The target was a DNA-binding transcriptional regulator of the MarR family.

Target sequence: MNETTVIGSTFEISQRILLMLNTLSDMQLDEHQIAAIDFISIYAADFNILDENLHGYGNYRFSEYPARKTLISNALKQLILCRYVTLAANSSGFTYAITDSGKAFIHKIHNNYAKEYAIAVKAVIGQFEGADFKDMYQEIIRIINLSTKEMTLNE

Starting minibinder sequence: MTIKERFEKDMEEVKKSDSEEAIKVLLAAGIRFYDELQDADEEDKKEIKEILKILSKALEEYLN

A model of the two together, with the target as the first chain:
């Protein structure tokens, strides 16, 4: 991870959330689903979904999952304040969807990373029917546990 | 428009805006410059990185 990634993290995460919610505009997603989809999408090769990880293969990439949830929560707040995302309260908690204003904004984004991320998001949803959080979380934990065991054996 | 001219225009809009609109302008500008960073050459990347630092700091000031 370099200084550029840290400096731009709020804008990067906000862009990814908009890309995700635009790609999945027919779904209502809660914060936990959003965090899981994002994590699997940027490391899709580790989950055998795509050929390459968007965020590479750094040794500590899986320790990012807990910290990333806080960053996603903050980005969602900012996106709601900007009227790019709307939330709905229901008996299960809050779900989030992109607004027409958010769609208009994100349609201007067309770099290679954005394109690859949207492809990854579609692939993740293809693997995890209905964006079921339990199924995604079980896979995240399985991959984290395999990575941790591998690191311990090499010490 | 040059990178500098676009940034200056964005910051002029921030100055004219109340707090809610300023947050929107700052977040939108940051996302656009971050998008541009991905395909920029090394000279432009240096300039955009500096701009992103300024935008991030300004946004934090409105949110705290």
């Amino acid at each position: 991870m370099n200084e550029t990634t840290v400096i731009g993290s709020t804008f990067e995460i906000s862009q990814r959330i908009l890309l995700m919610l635009n790609t999945l505009s027919d779904m209502q997603l809660d914060e936990h689903q959003i965090a899981a989809i994002d994590f699997i999408s940027i490391y899709a090769a580790d989950f055998n979904i795509l050929d390459e990880n968007l965020h590479g293969y750094g040794n500590y990439r899986f320790s990012e999952y807990p910290a990333r949830k806080t960053l996603i929560s903050n980005a969602l707040k900012q996106l709601i304040l900007c009227r790019y995302v709307t939330l709905a309260a229901n008996s299960s908690g809050f779900t989030y969807a992109i607004t027409d204003s958010g769609k208009a904004f994100i349609h201007k984004i067309h770099n290679n990373y954005a394109k690859e991320y949207a492809i990854a998001v579609k692939a993740v949803i293809g693997q995890f029917e209905g964006a079921d959080f339990k199924d995604m979380y079980q896979e995240i934990i399985r991959i984290i546990n395999l990575s941790t065991k591998e690191m311990t054996l090499n010490e | 428009m040059t990178i500098k001219e676009r940034f200056e225009k964005d910051m002029e809009e921030v100055k004219k805006s109340d707090s809610e609109e300023a947050i929107k302008v700052l977040l939108a500008a940051g996302i656009r410059f971050y998008d541009e960073l991905q395909d920029a050459d090394e000279e432009d990347k240096k300039e955009i990185k500096e701009i992103l630092k300024i935008l991030s700091k300004a946004l934090e000031e409105y949110l705290n």

All structures and binding outcomes described here were computed, and none was measured.

## Variant 1: positions 27, 34, 49 and 59

What Leu27→Trp, Tyr34→Lys, Lys49→Asp and Leu59→Lys did to predicted binding was weaken it severely. The variant could not be placed reliably on the target, and the starting design was kept. In that design, the binder's Leu27 lay against target Phe11, Gln78, Leu79 and Cys82, Leu59 also met Phe11, and Tyr34 hydrogen-bonded to target Glu12. Crowding at 27 or a charge beside Phe11 could have been responsible, but the four changes were not separated.

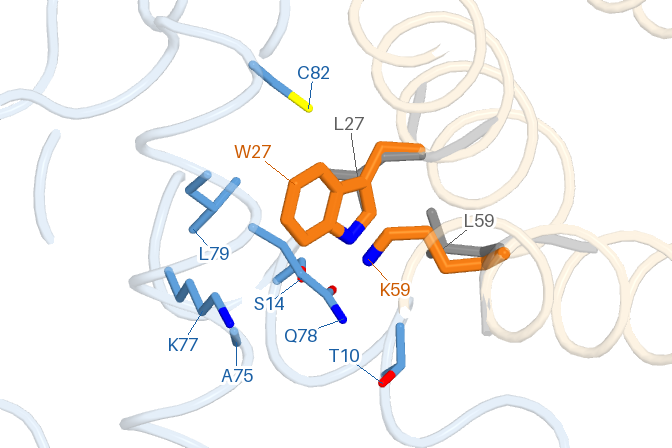
Leu27→Trp and Leu59→Lys laid onto the earlier pose near target Gln78, Leu79 and Cys82, with old side chains gray, new ones orange and target residues blue. Only one of the repeated predictions is pictured each time, with dashes for its possible hydrogen bonds; the discussion ignores those that don't recur across predictions.

## Variant 2: position 63

By the model's reckoning, the Leu63→Tyr variant was a weaker binder than the starting design, and it was dropped. Leucine, in the binder's terminal loop, had rested against target Gln78. Tyrosine kept that contact and reached target Leu81 as well, so the contacts did not explain the decline.

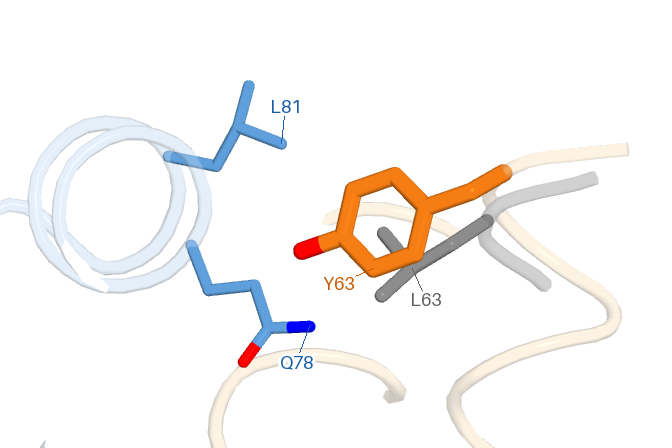
Leu63→Tyr with target Gln78 and Leu81.

## Variant 3: position 52

Leu52→Phe made predicted binding weaker and was discarded. In the binder's third helix, leucine had touched target Phe11, and the larger ring added Ile7 and Gly8. Meanwhile, binder Tyr34 lost its contact with Gly8 and its hydrogen bond to Glu12, suggesting that the ring took up a neighbor's space.

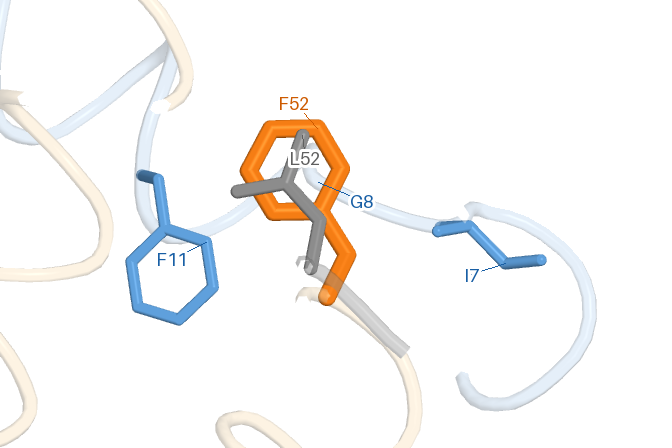
Leu52→Phe with target Ile7, Gly8 and Phe11.

## Variant 4: position 28

Due to Ala28→Pro, the modelled interaction was reinforced, and this became the best design so far. Alanine, in the binder's second helix, had met only target Phe105, whereas proline also reached Tyr84. Proline often strains a helix, but its ring sits well against aromatic faces, which probably helped here. Binder Leu59 also gained contact with target Gln78. Tyr34 lost the same contacts as in variant 3, so that loss alone did not decide the outcome.

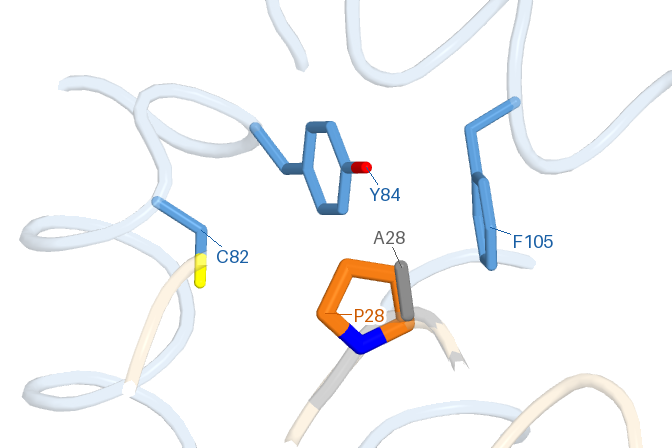
Ala28→Pro with target Cys82, Tyr84 and Phe105.

## Variant 5: positions 31 and 55

Against the best design so far, the computed outcome of Ile31→Gly with Leu55→Phe was strongly negative for binding. No dependable bound arrangement emerged, and both were rejected. Binder Ile31 had nestled among target Phe11, Ser14, Gln15 and Phe105, while Leu55 flanked Phe11. Glycine may have left a cavity and loosened the helix, or the added ring may have crowded Phe11.

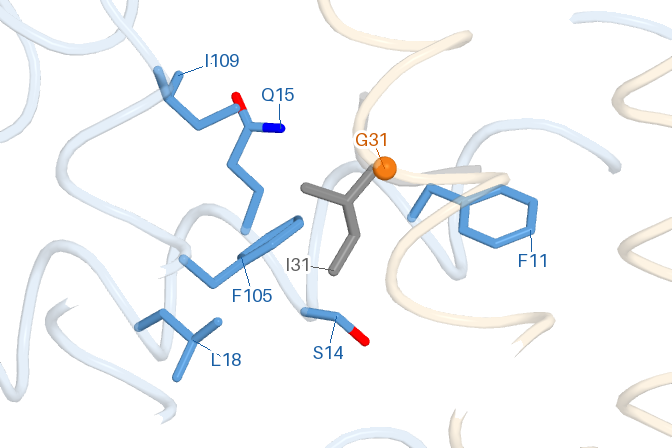
Ile31→Gly with target Phe11, Ser14, Gln15 and Phe105.

## Variant 6: positions 27, 28 and 37

Leu27→Tyr, Pro28→Leu and Leu37→Ile amounted to a major downgrade to predicted binding and were set aside. The model found no convincing way to seat this binder. Its Leu37 had only grazed target Thr4, so suspicion fell on the larger side chains at 27 and 28, which faced target Leu79, Cys82, Tyr84 and Phe105. As in variant 1, an aromatic residue at 27 was never tested alone.

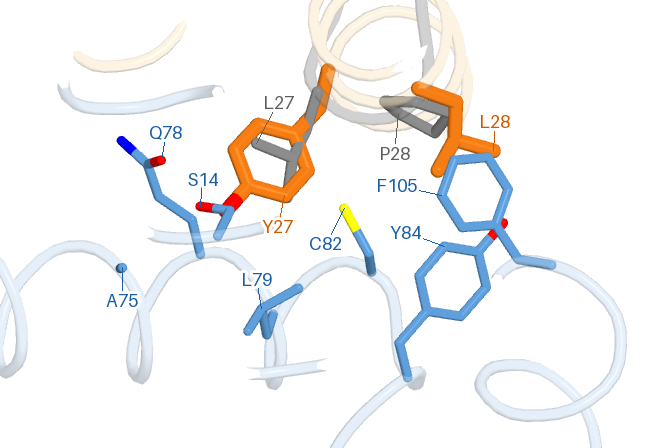
Leu27→Tyr and Pro28→Leu with target Gln78, Leu79, Cys82, Tyr84 and Phe105.

## Variant 7: position 38

Gln38→Lys left predicted binding about as it was and was not adopted. The binder's glutamine had only brushed target Thr4 and Asn111. Lysine hydrogen-bonded to target Gln15 and lay against Tyr113, but binder Asp35 lost its close fit against Asn111. The gains and the loss may have cancelled.

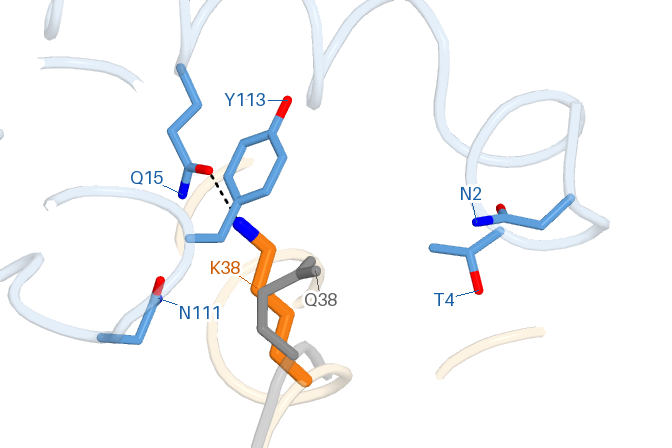
Gln38→Lys with target Gln15, Asn111 and Tyr113.

## Variant 8: positions 23 and 31

The model judged the variant with Ile23→Leu and Ile31→Phe a far weaker binder than the best design so far. It had no trustworthy position on the target and was dropped. The change at 23, beside target Leu81, preserved size and hydrophobicity. The likelier cause was a rigid ring at 31, where isoleucine already filled the space between target Phe11 and Phe105.

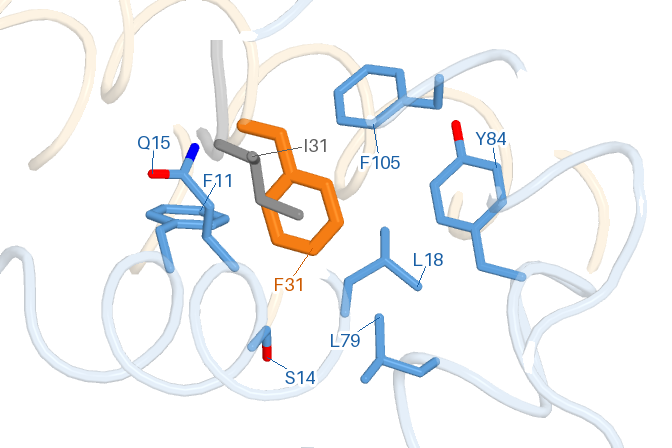
Ile31→Phe with target Phe11, Ser14, Gln15 and Phe105.

## Variant 9: positions 31 and 59

Ile31→Val with Leu59→Met made little difference to predicted binding, and neither was kept. Valine gave up target Ser14 and a backbone hydrogen bond to Gln15, but still touched Phe11, Gln15 and Phe105. Methionine, like leucine, met target Phe11 and Gln78. Both binder positions appeared to tolerate an aliphatic side chain of similar size.

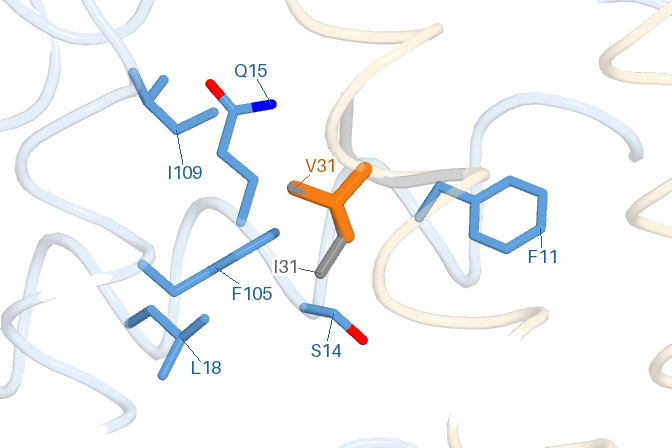
Ile31→Val with target Phe11, Ser14, Gln15 and Phe105.

## Variant 10: positions 23 and 24

With Ile23→Val and Lys24→Thr, the predicted interaction was strengthened, giving a new best design so far. Binder Lys24 had held its positive charge close to target Arg83. Neutral threonine removed that pairing and settled against target Leu81 and Cys82, while Val23 kept Leu81 and added Gln78. Binder Glu20 and Pro28 also gained contacts with Leu81 and Cys82, respectively. Relief of repulsion plausibly let the helix sit closer, although neither substitution was isolated.

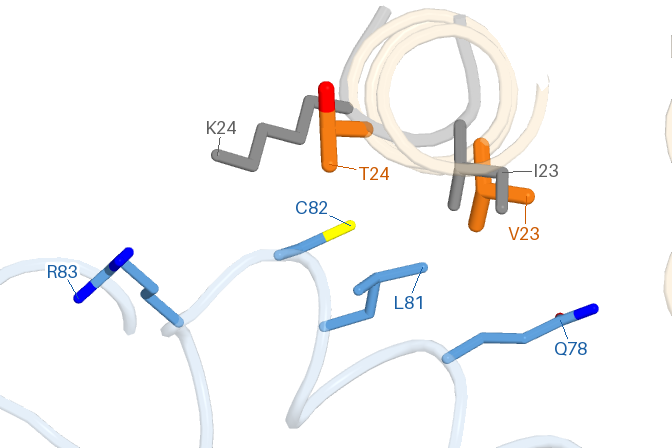
Lys24→Thr and Ile23→Val with target Gln78, Leu81, Cys82 and Arg83.

## Variant 11: positions 4, 35, 37 and 56

The computed outcome of Lys4→Arg, Asp35→Ser, Leu37→Tyr and Ser56→Phe was positive for binding relative to the best design so far, and all four were carried forward. Binder Ser56 had scarcely reached target Phe11, whereas phenylalanine covered Ile7, Thr10 and Phe11. Burying this largely nonpolar surface was a plausible source of the gain, though not one tested alone.

In the binder, Ser35 retained contact with target Ile109 and one hydrogen bond to Asn111, Tyr37 skimmed target Met1, and Arg4 stayed off the interface. Binder Tyr34 and Gln38 gained hydrogen bonds to target Glu12 and Gln15, respectively.

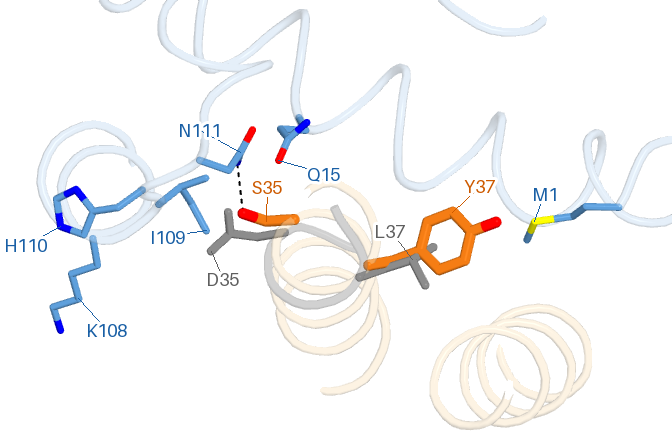
Asp35→Ser and Leu37→Tyr with target Met1, Ile109 and Asn111.

## Variant 12: position 59

Leu59→Gly was a steep downgrade to modelled binding and was rejected. The binder's leucine had leaned on target Phe11, while glycine made no lasting contact. Binder Val23 also slipped from target Leu81 to Gln78, and Tyr34 lost its bond to Glu12. Removing the side chain probably uncovered Phe11 and made the third helix less stable, consistent with the earlier tolerance of methionine.

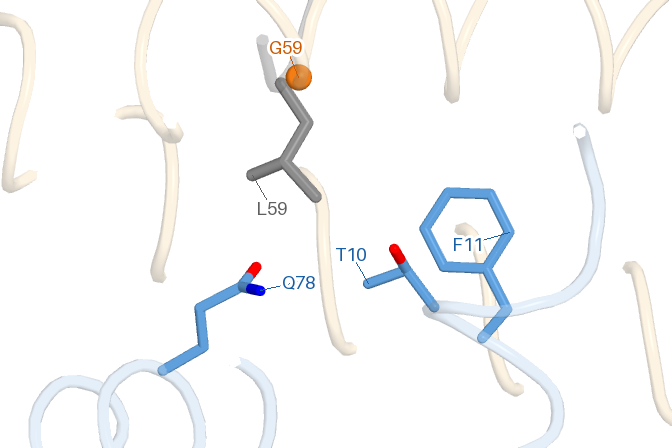
Leu59→Gly with target Thr10, Phe11 and Gln78.

## Variant 13: positions 55 and 56

What Leu55→Val and Phe56→Ile did to predicted binding was reduce it sharply, so neither was retained. Both new side chains still touched target Phe11, but position 56 no longer reached Ile7 or Thr10, and binder Gln38 lost its hydrogen bond to target Gln15. Smaller, β-branched residues cover less surface and suit a helix less well, and either effect could have contributed.

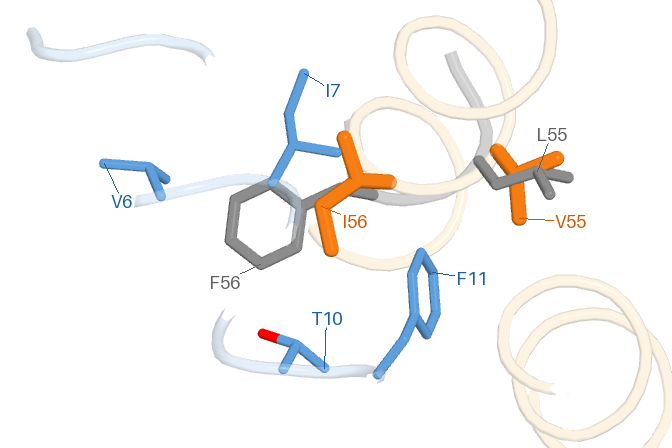
Phe56→Ile and Leu55→Val with target Ile7, Thr10 and Phe11.

## Variant 14: positions 35, 37, 53 and 63

By the model's estimate, the variant carrying Ser35→Gln, Tyr37→Met, Lys53→Leu and Leu63→Arg bound far more weakly than the best design so far, and it was discarded. Binder Gln35 added a hydrogen bond to target Gln15, while Gln38 lost both Gln15 and Tyr113, suggesting competition between the two glutamines. Binder Arg63 no longer met target Gln78, Met37 made no stable contact, and Leu53 stayed on target Ile7. A new salt bridge from binder Glu21 to target Arg83 evidently did not compensate.

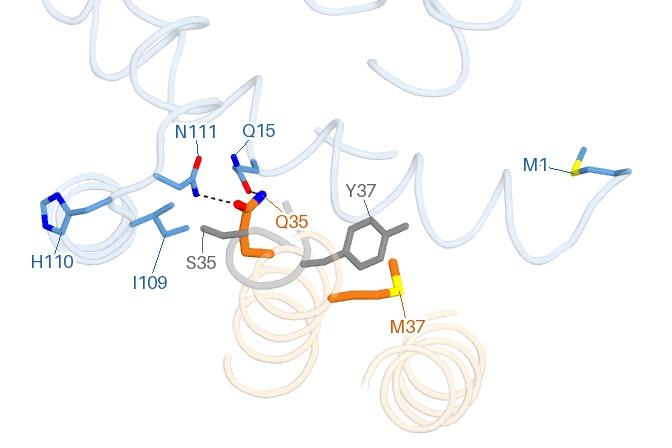
Ser35→Gln and Tyr37→Met with target Met1, Gln15, Ile109 and Asn111.

## Variant 15: positions 38, 63 and 64

Gln38→Leu, Leu63→Met and Asn64→Ser made predicted binding stronger, and this became the best design so far. Binder Leu38 gave up the hydrogen bond to target Gln15 but stayed against Tyr113, whose ring may have preferred a nonpolar partner. Met63 kept target Gln78, binder Leu59 regained it, and Ser64 remained clear of the target. The credit could not be divided among the three.

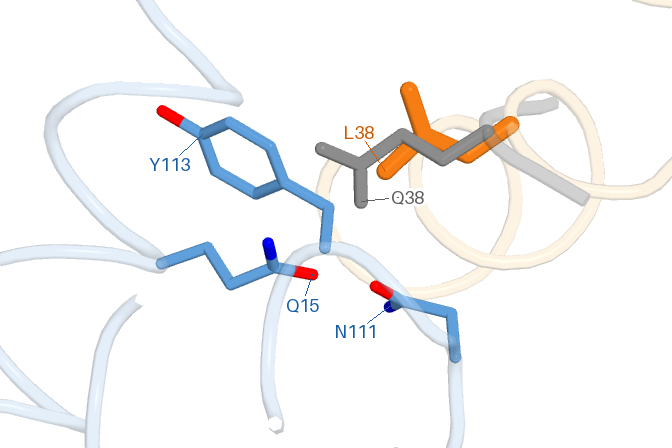
Gln38→Leu with target Gln15, Asn111 and Tyr113.

## Variant 16: positions 30, 39 and 53

Due to Gly30→Ala, Asp39→Glu and Lys53→Glu, the modelled interaction was badly undermined, and all three were dropped. Binder Glu39 kept aspartate's contact with target Asn111 and its bond to the Asn112 backbone, and Glu53 still touched target Ile7. Ala30 pressed on target Phe11, which glycine had hardly reached, while binder Leu55, Leu59 and Ser35 lost Phe11, Gln78 and Ile109, respectively. The added methyl group may have wedged the surfaces apart, though the charge reversal at 53 could also have mattered.

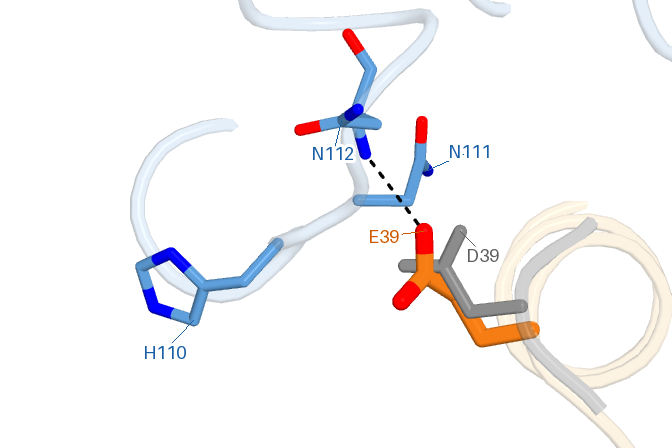
Asp39→Glu with target His110, Asn111 and Asn112.

## Variant 17: position 63

Against the best design so far, the computed outcome of Met63→Glu was essentially flat for binding, and methionine was kept. Glutamate replaced a close-fitting contact with target Gln78 by a hydrogen bond to it, while binder Tyr34 lost its bond to target Glu12. Gln78 seemed to accept either kind of partner.

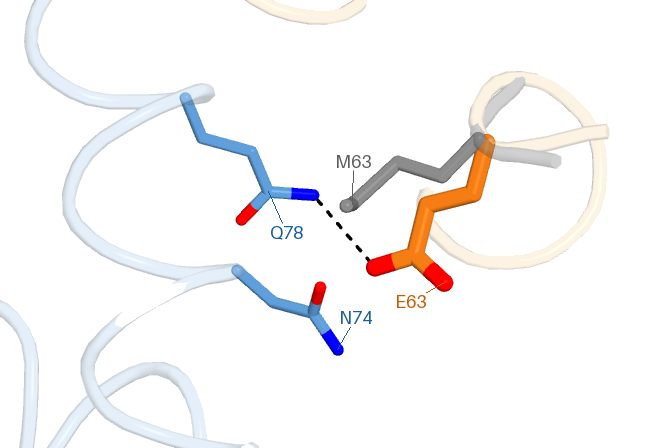
Met63→Glu with target Asn74 and Gln78.

## What the target favored

The best design overall was variant 15, which accumulated the substitutions of variants 4, 10, 11 and 15. It was predicted to bind far better than the starting design, through a confidently modelled interface.

Final sequence: MTIRERFEKDMEEVKKSDSEEAVTVLLPAGIRFYSEYLDADEEDKKEIKEILKILFKALEEYMS

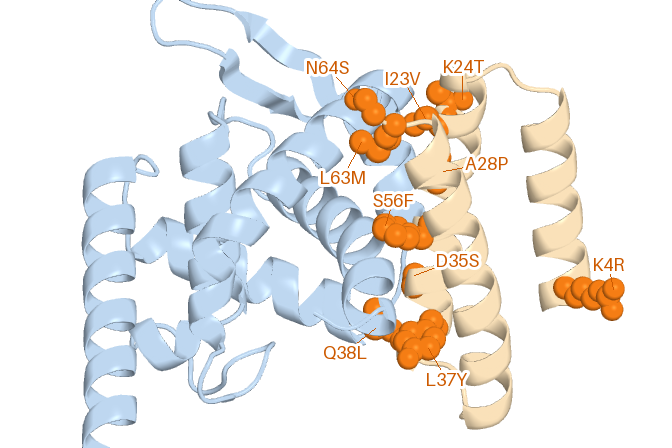
The final complex, with the target pale blue, the binder pale orange and side chains that differ from the start shown as orange spheres.

The predictions favored a hydrophobic enclosure of target Phe11, built from binder Leu27, Leu52, Leu55, Phe56 and Leu59, with Ile31 alongside. They favored medium-sized aliphatic residues at 27, 31, 52, 55 and 59, and an aromatic ring at 56 extending over target Val6, Ile7 and Thr10. Around this core, the preferred design had proline at 28 against target Tyr84 and Phe105, small neutral residues at 23 and 24 beside Leu81 and Cys82, and leucine at 38 against Tyr113. Binder Tyr34, Ser35 and Asp39 supplied hydrogen bonds to target Glu12, Asn111 and the Asn112 backbone, although extra polar contacts did not reliably improve predicted binding.

Single substitutions argued against phenylalanine at 52, glycine at 59 and tyrosine at 63. With less certainty, because the changes came in groups, the predictions also disfavored aromatic residues at 27 or 31, loss of the side chain at 31, a side chain at 30, smaller residues at 55 and 56, and a positive charge near target Arg83.